The target is a SnoaL-like domain-containing protein from Actinomycetes.

Target sequence: MATFEPTSDIDKHAELYAQVLNSGDAEALNALYTEDAIAVWEPDQPLTGAARKAALAEFLTMNPVMTAKTRESYVTGDTALLFVDWTMEIDTPDGRRSDSGVGVDVVRRGADGKWRHAVDSPYSGTK

Starting binder, a nanobody numbered sequentially along its chain: QVQLQESGGGLVQAGGSLRLSCAASGINPRGYANAWYRQTPGKQRERIAIIKINGKIEYVDSVKGRFTISRDDAKNTMYLQMNSLIPEDTAVYYCNLLFPYMGLVPEFWGRGTQVTVSS

Co-folded model of the target and the binder:
Amino acid sequence: MATFEPTSDIDKHAELYAQVLNSGDAEALNALYTEDAIAVWEPDQPLTGAARKAALAEFLTMNPVMTAKTRESYVTGDTALLFVDWTMEIDTPDGRRSDSGVGVDVVRRGADGKWRHAVDSPYSGTK
Amino acid sequence: QVQLQESGGGLVQAGGSLRLSCAASGINPRGYANAWYRQTPGKQRERIAIIKINGKIEYVDSVKGRFTISRDDAKNTMYLQMNSLIPEDTAVYYCNLLFPYMGLVPEFWGRGTQVTVSS
Repeated sequence: MATFEPTSDIDKHAELYAQVLNSGDAEALNALYTEDAIAVWEPDQPLTGAARKAALAEFLTMNPVMTAKTRESYVTGDTALLFVDWTMEIDTPDGRRSDSGVGVDVVRRGADGKWRHAVDSPYSGTK
Repeated sequence: QVQLQESGGGLVQAGGSLRLSCAASGINPRGYANAWYRQTPGKQRERIAIIKINGKIEYVDSVKGRFTISRDDAKNTMYLQMNSLIPEDTAVYYCNLLFPYMGLVPEFWGRGTQVTVSS
């Protein structure tokens, strides 16, 4: 039974995110973001609120397959900075495309003790 | 299947107005940046108006104040209202959807619609 929930273990958050994304479950994936989270999948085009949720749902229609591994994590109180090695494949009209990179993500621990993306920035560590 | 269907092009006299529409099917335009481009013979395709995913709207200087981009989310349709048309606005106009993910996701394009502004 695959009911995904946020984790209290910061070192499992990135792999969990990939598992949920690979399941195609938009509701479960959105639960891994704080409500005020910002997704910066492209410079100068931040995704927030309803626009973030709509973009995420649309991305899932592309049948993504992701791997993610935490390279580094730094925790101070309820805030964590993660460096995440990831790979991604998607279906596009031009054929299947792939990419990889190093995300630099801000992750926040909520009142329930669970970690969620506050800033999702998959290309910020690539270089 | 993703389709962008442009309509509303044609011949118009200088000083006139025209409204272009771009109906999207197989895709949710709210998840994308929505833009209009135009291309004249011998020149590169130029983005003239955009609704960014965060809702911010931008225009190039040559159309600012004369053209208005808008979107009707209930109809999955984007519009370009073109007022005070001049012969230099003659071009093929293309609607475009861009998913902002560093080039991983390809852009979607309409087939284009001709706008001809007679003097």

Every structure and outcome here is a computed prediction, with no experimental measurement behind it.

Do valine in place of Gly31 and glutamate in place of Gly103 make this nanobody a better binder? Yes, by prediction, and both are carried forward. In CDR1, glycine only grazed the target's Ala54 and Ala55, whereas valine rests against Ala54 and Glu58 on that helix. In CDR3, position 103 loses its backbone hydrogen bond to the target's Arg97 and finds no steady partner. The added packing plausibly helps, but this trial cannot separate the two changes.

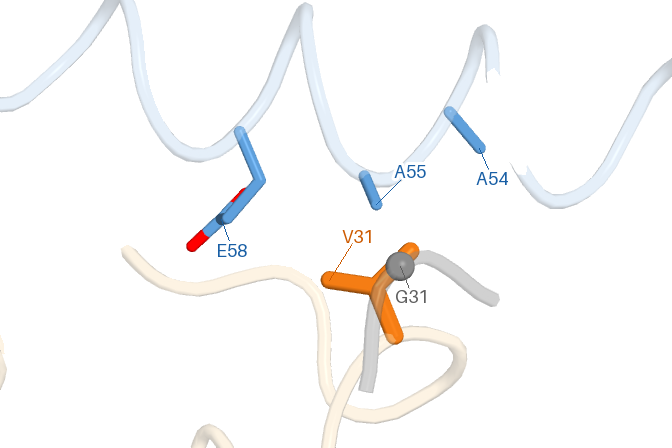
Valine in place of Gly31 beside the target's Ala54, Ala55 and Glu58, with the old side chain gray, the new one orange and target residues blue. Here and below, any dashes link polar atoms that lie close in one sampled model; the discussion ignores those that don't recur across predictions.

Is the variant with isoleucine in place of Val31 and aspartate in place of Glu103 an improvement? No, it is a predicted regression from the best design so far. Isoleucine touches the same target residues as valine. Aspartate gains a backbone hydrogen bond to the target's Glu42 but brings two negative charges close together. Repulsion could be the cost, though either change may be responsible.

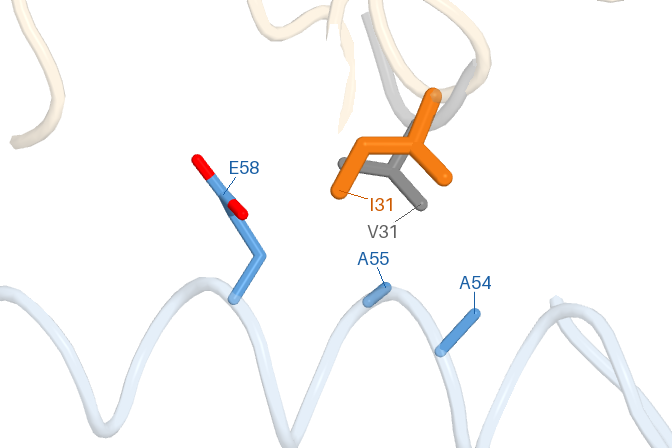
Isoleucine in place of Val31, with the target's Ala54, Ala55 and Glu58.

Can you put arginine in place of Lys52, valine in place of Pro100 and alanine in place of Pro106 without losing binding? Yes, predicted binding improves, and all three stay. Arginine in CDR2 lies against the target's Gln45, where lysine had no steady contact. In CDR3, valine firms up a faint contact with the target's Glu42, while alanine keeps Thr92 and trades Arg97 for Met62. Removing two prolines may let the loop settle differently, but the whole pose shifts and no single change earns the credit.

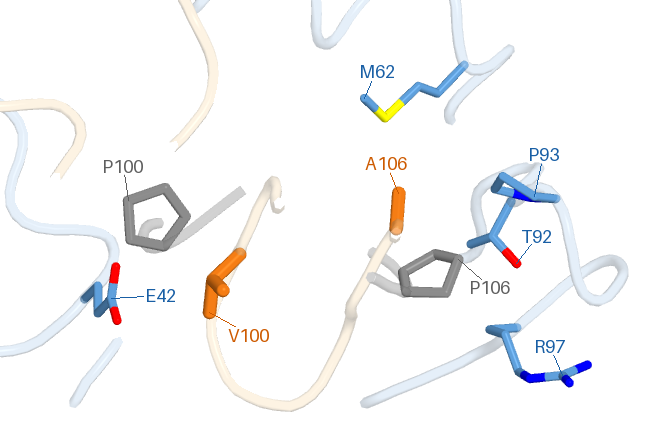
Alanine in place of Pro106 and valine in place of Pro100, with the target's Glu42, Met62, Thr92, Pro93 and Arg97.

In what direction, if any, does arginine in place of Lys56 move binding? Predicted binding stays about where it is, so lysine remains. This CDR2 residue goes from brushing the target's Asp44 to forming a salt bridge with it. A surface charge pair may gain little over leaving both partners in water.

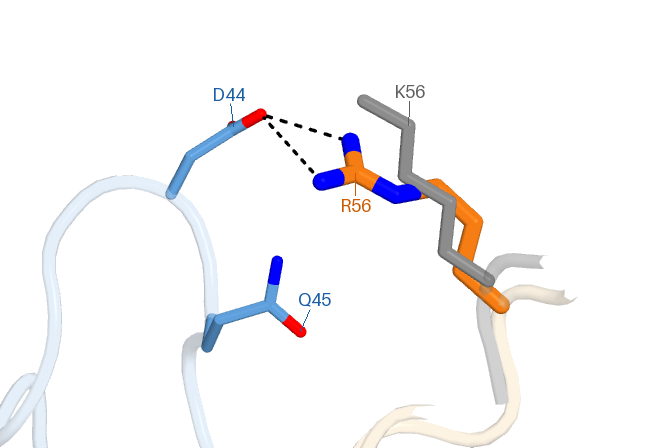
Arginine in place of Lys56, with the target's Asp44 and Gln45.

What is the verdict on isoleucine in place of Val31 on its own? It is strongly detrimental in the prediction. Valine sits against the target's Ala54, Ala55 and Glu58, while isoleucine leaves the alanines for Trp41 and Phe59, keeping Glu58. The binder's neighboring Tyr32 loses both its hydrogen bond and its packing with Glu58. One extra carbon seems enough to unsettle the fit against this helix.

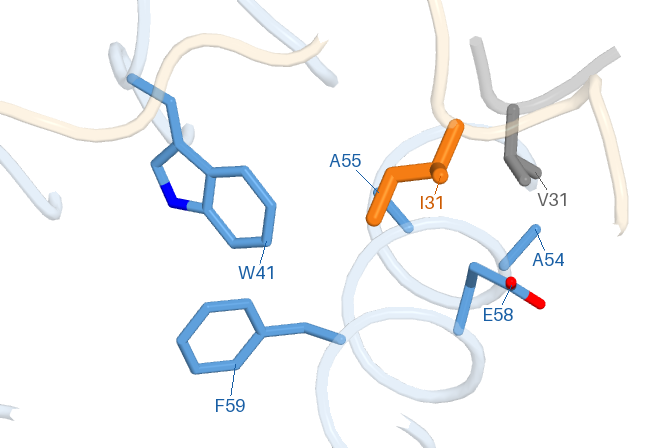
Isoleucine in place of Val31, with the target's Trp41, Ala54, Ala55, Glu58 and Phe59.

Does methionine in place of Tyr101 make a better binder? No, the model expects a worse one. This CDR3 tyrosine nestles among the target's Trp41, Phe59, Trp86, Met88 and Pro122, and methionine keeps only Trp41 and Phe59. A broad ring probably fills this largely aromatic pocket better than a slim, flexible chain.

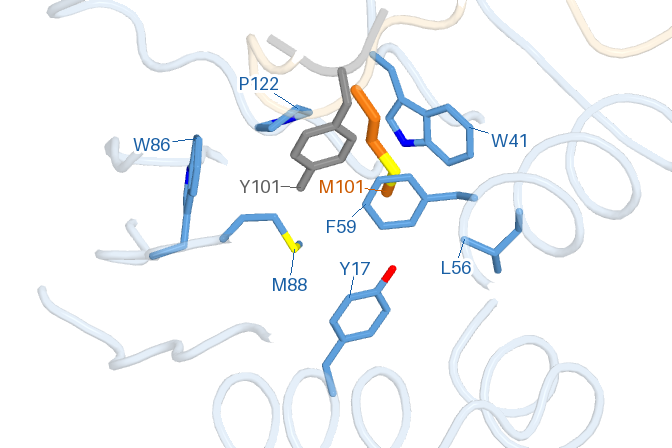
Methionine in place of Tyr101, with the target's Tyr17, Trp41, Leu56, Phe59, Trp86, Met88 and Pro122.

Does isoleucine in place of Phe108 represent an improvement? No, predicted binding regresses. Both versions of this CDR3 residue touch the target's Pro93, so the contacts explain little. A flat aromatic face may cover the proline ring better than a branched chain does.

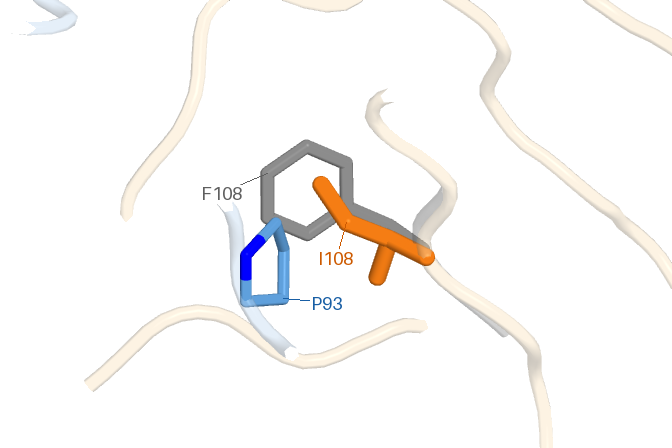
Isoleucine in place of Phe108, with the target's Pro93.

Is it safe to order glutamine in place of Leu104? No, predicted binding drops sharply. This CDR3 leucine lies across the target's strand residues Met88, Ile90, Arg97, Ser98 and Asp99. Glutamine adds a hydrogen bond to the backbone of Ser98 but loses Met88, and the binder's Met102 loses its backbone hydrogen bond with the target's Trp41. A polar amide appears to be a poor substitute on this partly greasy surface.

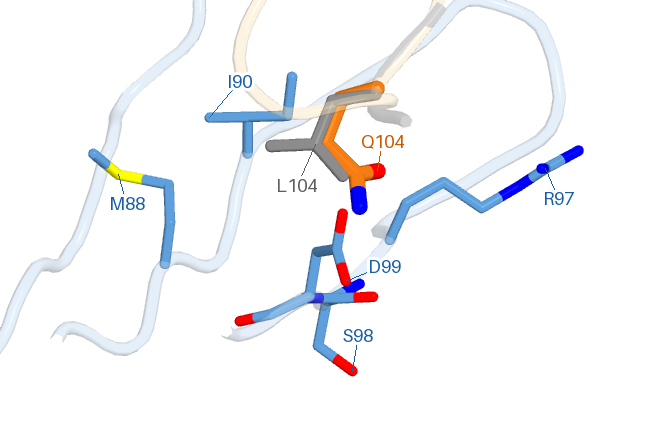
Glutamine in place of Leu104, with the target's Met88, Ile90, Arg97, Ser98 and Asp99.

Which way do lysine in place of Arg52 and isoleucine in place of Val105 move binding? Neither way to speak of, by prediction, and neither is kept. Lysine leans on the target's Gln45 as arginine does, and CDR3 position 105 still only skims the target's Thr92. These conservative changes leave the contacts intact.

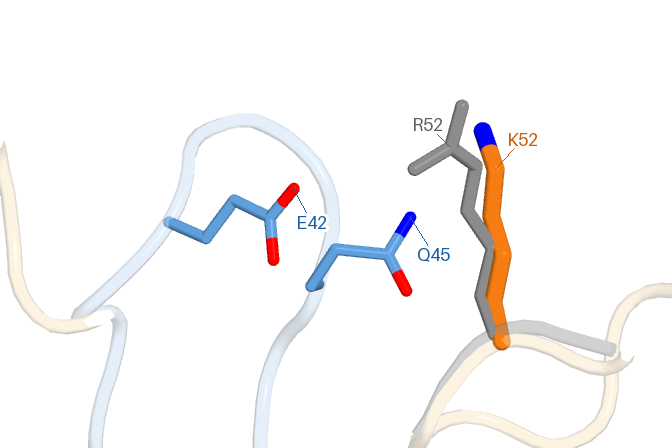
Lysine in place of Arg52, with the target's Glu42 and Gln45.

How does glutamine in place of Glu103 fare? It is predicted to be neutral, so glutamate stays. Both rest against the target's Asp99 and hydrogen-bond to it through the binder's backbone. That bond needs no particular side chain, and the negative charge seems dispensable.

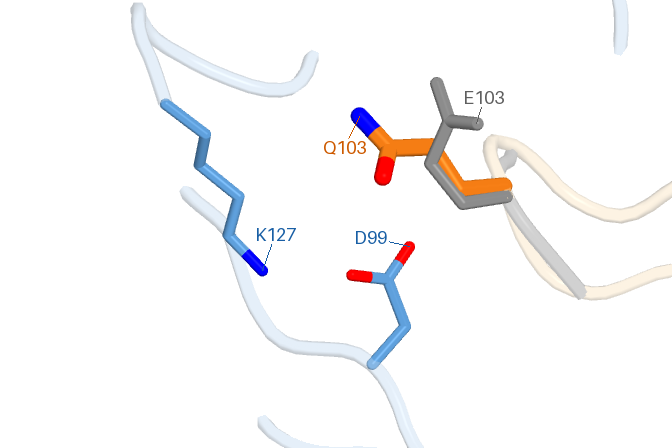
Glutamine in place of Glu103, with the target's Asp99 and Lys127.

Does glycine in place of Met102 make a better binder? Yes, in the prediction, and this becomes the best design so far. The CDR3 methionine's packing against the target's Trp86, Pro122 and Tyr123 disappears, but the backbone-to-backbone hydrogen bond with Trp41 survives. The binder's Phe99 gains contact with the target's Ala55 and Glu58, and its Tyr101 gains a backbone hydrogen bond to Tyr123, although Glu103 lets go of the target's Asp99 and Leu104 of Ile90. Glycine's small size and flexibility may let its neighbors seat better.

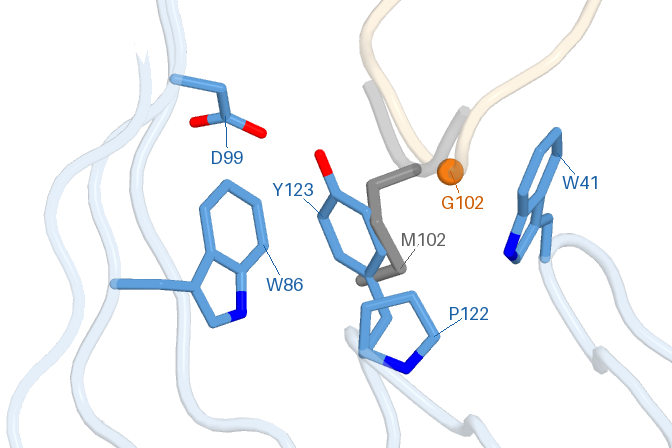
Glycine in place of Met102, with the target's Trp41, Trp86, Asp99, Pro122 and Tyr123.

Is phenylalanine in place of Val100 an improvement? No, it is a computed regression. The ring touches the target's Glu42 just as valine does, while the binder's Glu103 loses its packing on the target's Tyr123. The cause is unclear, but the added bulk finds no new partner.

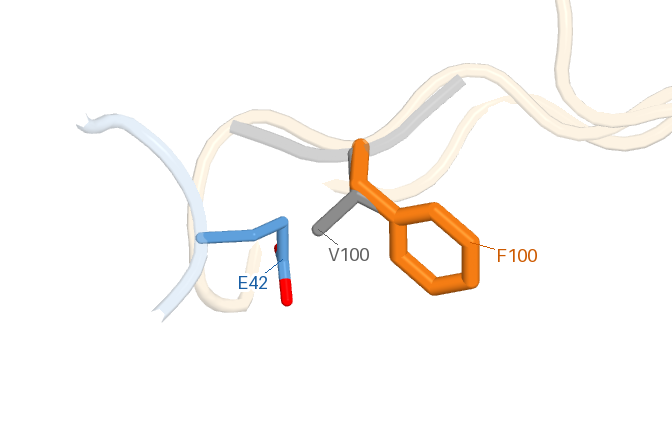
Phenylalanine in place of Val100, with the target's Glu42.

Can you order asparagine in place of Ala33 without worrying about binding? Yes, binding is predicted to improve, and the change is carried forward. Alanine at this CDR1 position had no steady contact, whereas asparagine hydrogen-bonds to the target's Glu42. Its amide can donate to a carboxylate without adding negative charge, which likely explains the gain.

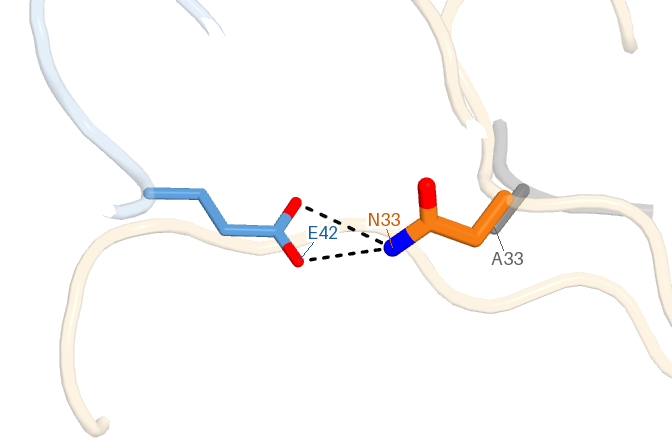
Asparagine in place of Ala33, with the target's Glu42.

Where does asparagine in place of Leu104 take binding? Steeply downward, the model predicts. Asparagine touches the target's Met88 and Ile90 but gives up leucine's contacts with Arg97, Ser98 and Asp99. The binder's Tyr101 and Glu103 also come away from the target's Tyr123. A small polar group apparently cannot hold this stretch of the loop as leucine does.

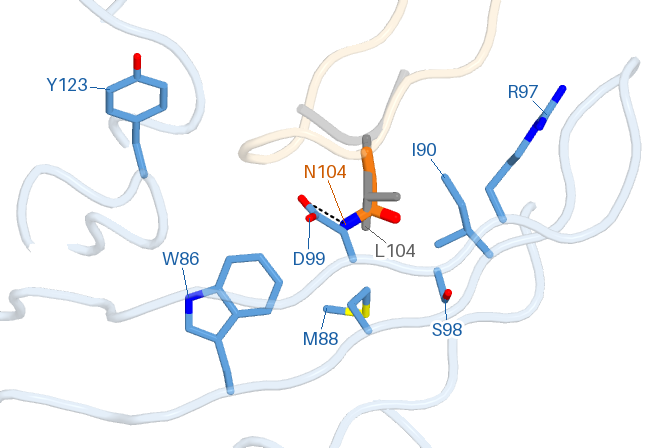
Asparagine in place of Leu104, with the target's Trp86, Met88, Ile90, Arg97, Ser98, Asp99 and Tyr123.

What is the verdict on methionine in place of Leu104 together with leucine in place of Ala106? The pair is predicted to be highly detrimental. Methionine gains the target's Ile90 but loses Arg97 and Ser98, and the new leucine keeps Thr92 but loses Met62. The pose shifts, breaking hydrogen bonds from the binder's Tyr32 and Asn54 to the target's Glu58 and Gln45, respectively. Greasy character alone seems insufficient, though the blame cannot be divided.

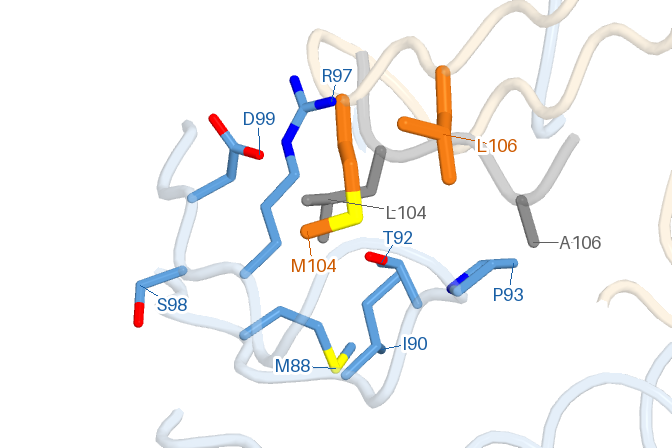
Methionine in place of Leu104 and leucine in place of Ala106, with the target's Met88, Ile90, Thr92, Pro93, Arg97, Ser98 and Asp99.

Do threonine in place of Val31 and tryptophan in place of Phe108 make a better binder? No, a far worse one by prediction. Threonine keeps the target's Ala54, Ala55 and Glu58, and tryptophan keeps Pro93, but the binder's Tyr101 and Glu103 lose contacts with the target's Tyr123. A hydroxyl beside the alanines or an oversized ring could be at fault, and the contacts do not say which.

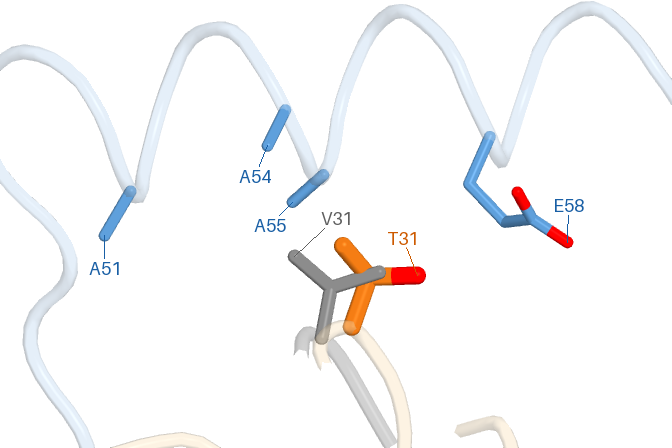
Threonine in place of Val31, with the target's Ala51, Ala54, Ala55 and Glu58.

Does histidine in place of Leu104 represent an improvement? No, it is a large predicted regression. Leucine lies against the target's Met88, Arg97, Ser98 and Asp99, but with histidine the complex cannot be modelled with confidence, so there are no new contacts to interpret. A rigid, polar ring may be a poor match for this spot.

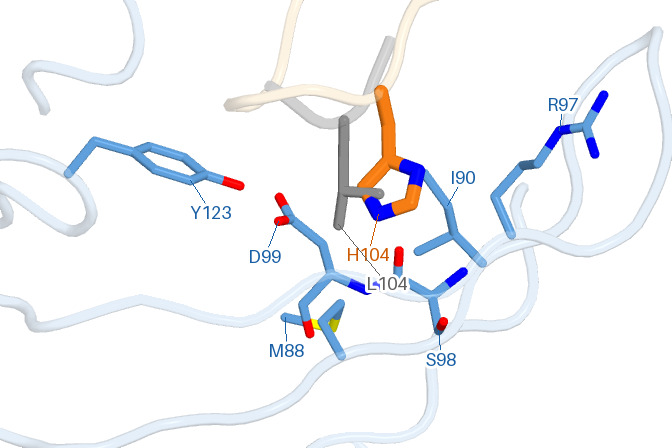
Histidine in place of Leu104, with the target's Met88, Ile90, Arg97, Ser98, Asp99 and Tyr123.

The best design overall is the one from the trial that introduced Asn33. It differs from the start in carrying Val31, Asn33, Arg52, Val100, Gly102, Glu103 and Ala106. It is predicted to bind far better, and its interface is modelled with confidence.

Final sequence: QVQLQESGGGLVQAGGSLRLSCAASGINPRVYNNAWYRQTPGKQRERIAIIRINGKIEYVDSVKGRFTISRDDAKNTMYLQMNSLIPEDTAVYYCNLLFVYGELVAEFWGRGTQVTVSS

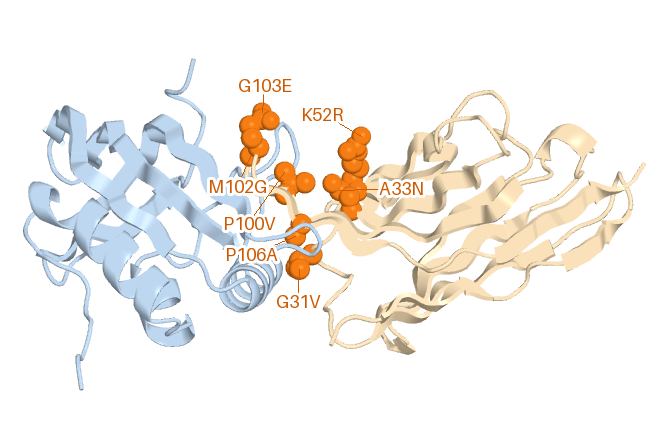
The whole final complex, with the target pale blue, the binder pale orange and the side chains that differ from the start as orange spheres.

For this target, the predictions favor a closely fitted, hydrophobic CDR3. They favor the binder's aromatic Tyr101 in the pocket around the target's Trp41, Phe59 and Trp86, and its Leu104 across the target's Met88 and Arg97 to Asp99. Between them, Gly102 does better than methionine and keeps the backbone bond to Trp41. The binder's Phe108 suits the target's Pro93, and its Phe99, never varied, also packs on Trp41 and Phe59.

Around that core, the predictions favor a compact valine at binder position 31 against the target's helix, with Tyr32 bonded to the target's Glu58. They also favor a hydrogen-bond donor at binder position 33 facing the target's Glu42, which forms a salt bridge with the binder's Arg52 in the final model. Binder positions 52, 56, 103 and 105 tolerated some conservative changes. The predictions argue against polar residues at 104, extra bulk at 31 or 100, and giving up the ring at 101 or 108, and, less certainly, against an acid close to the target's Glu42.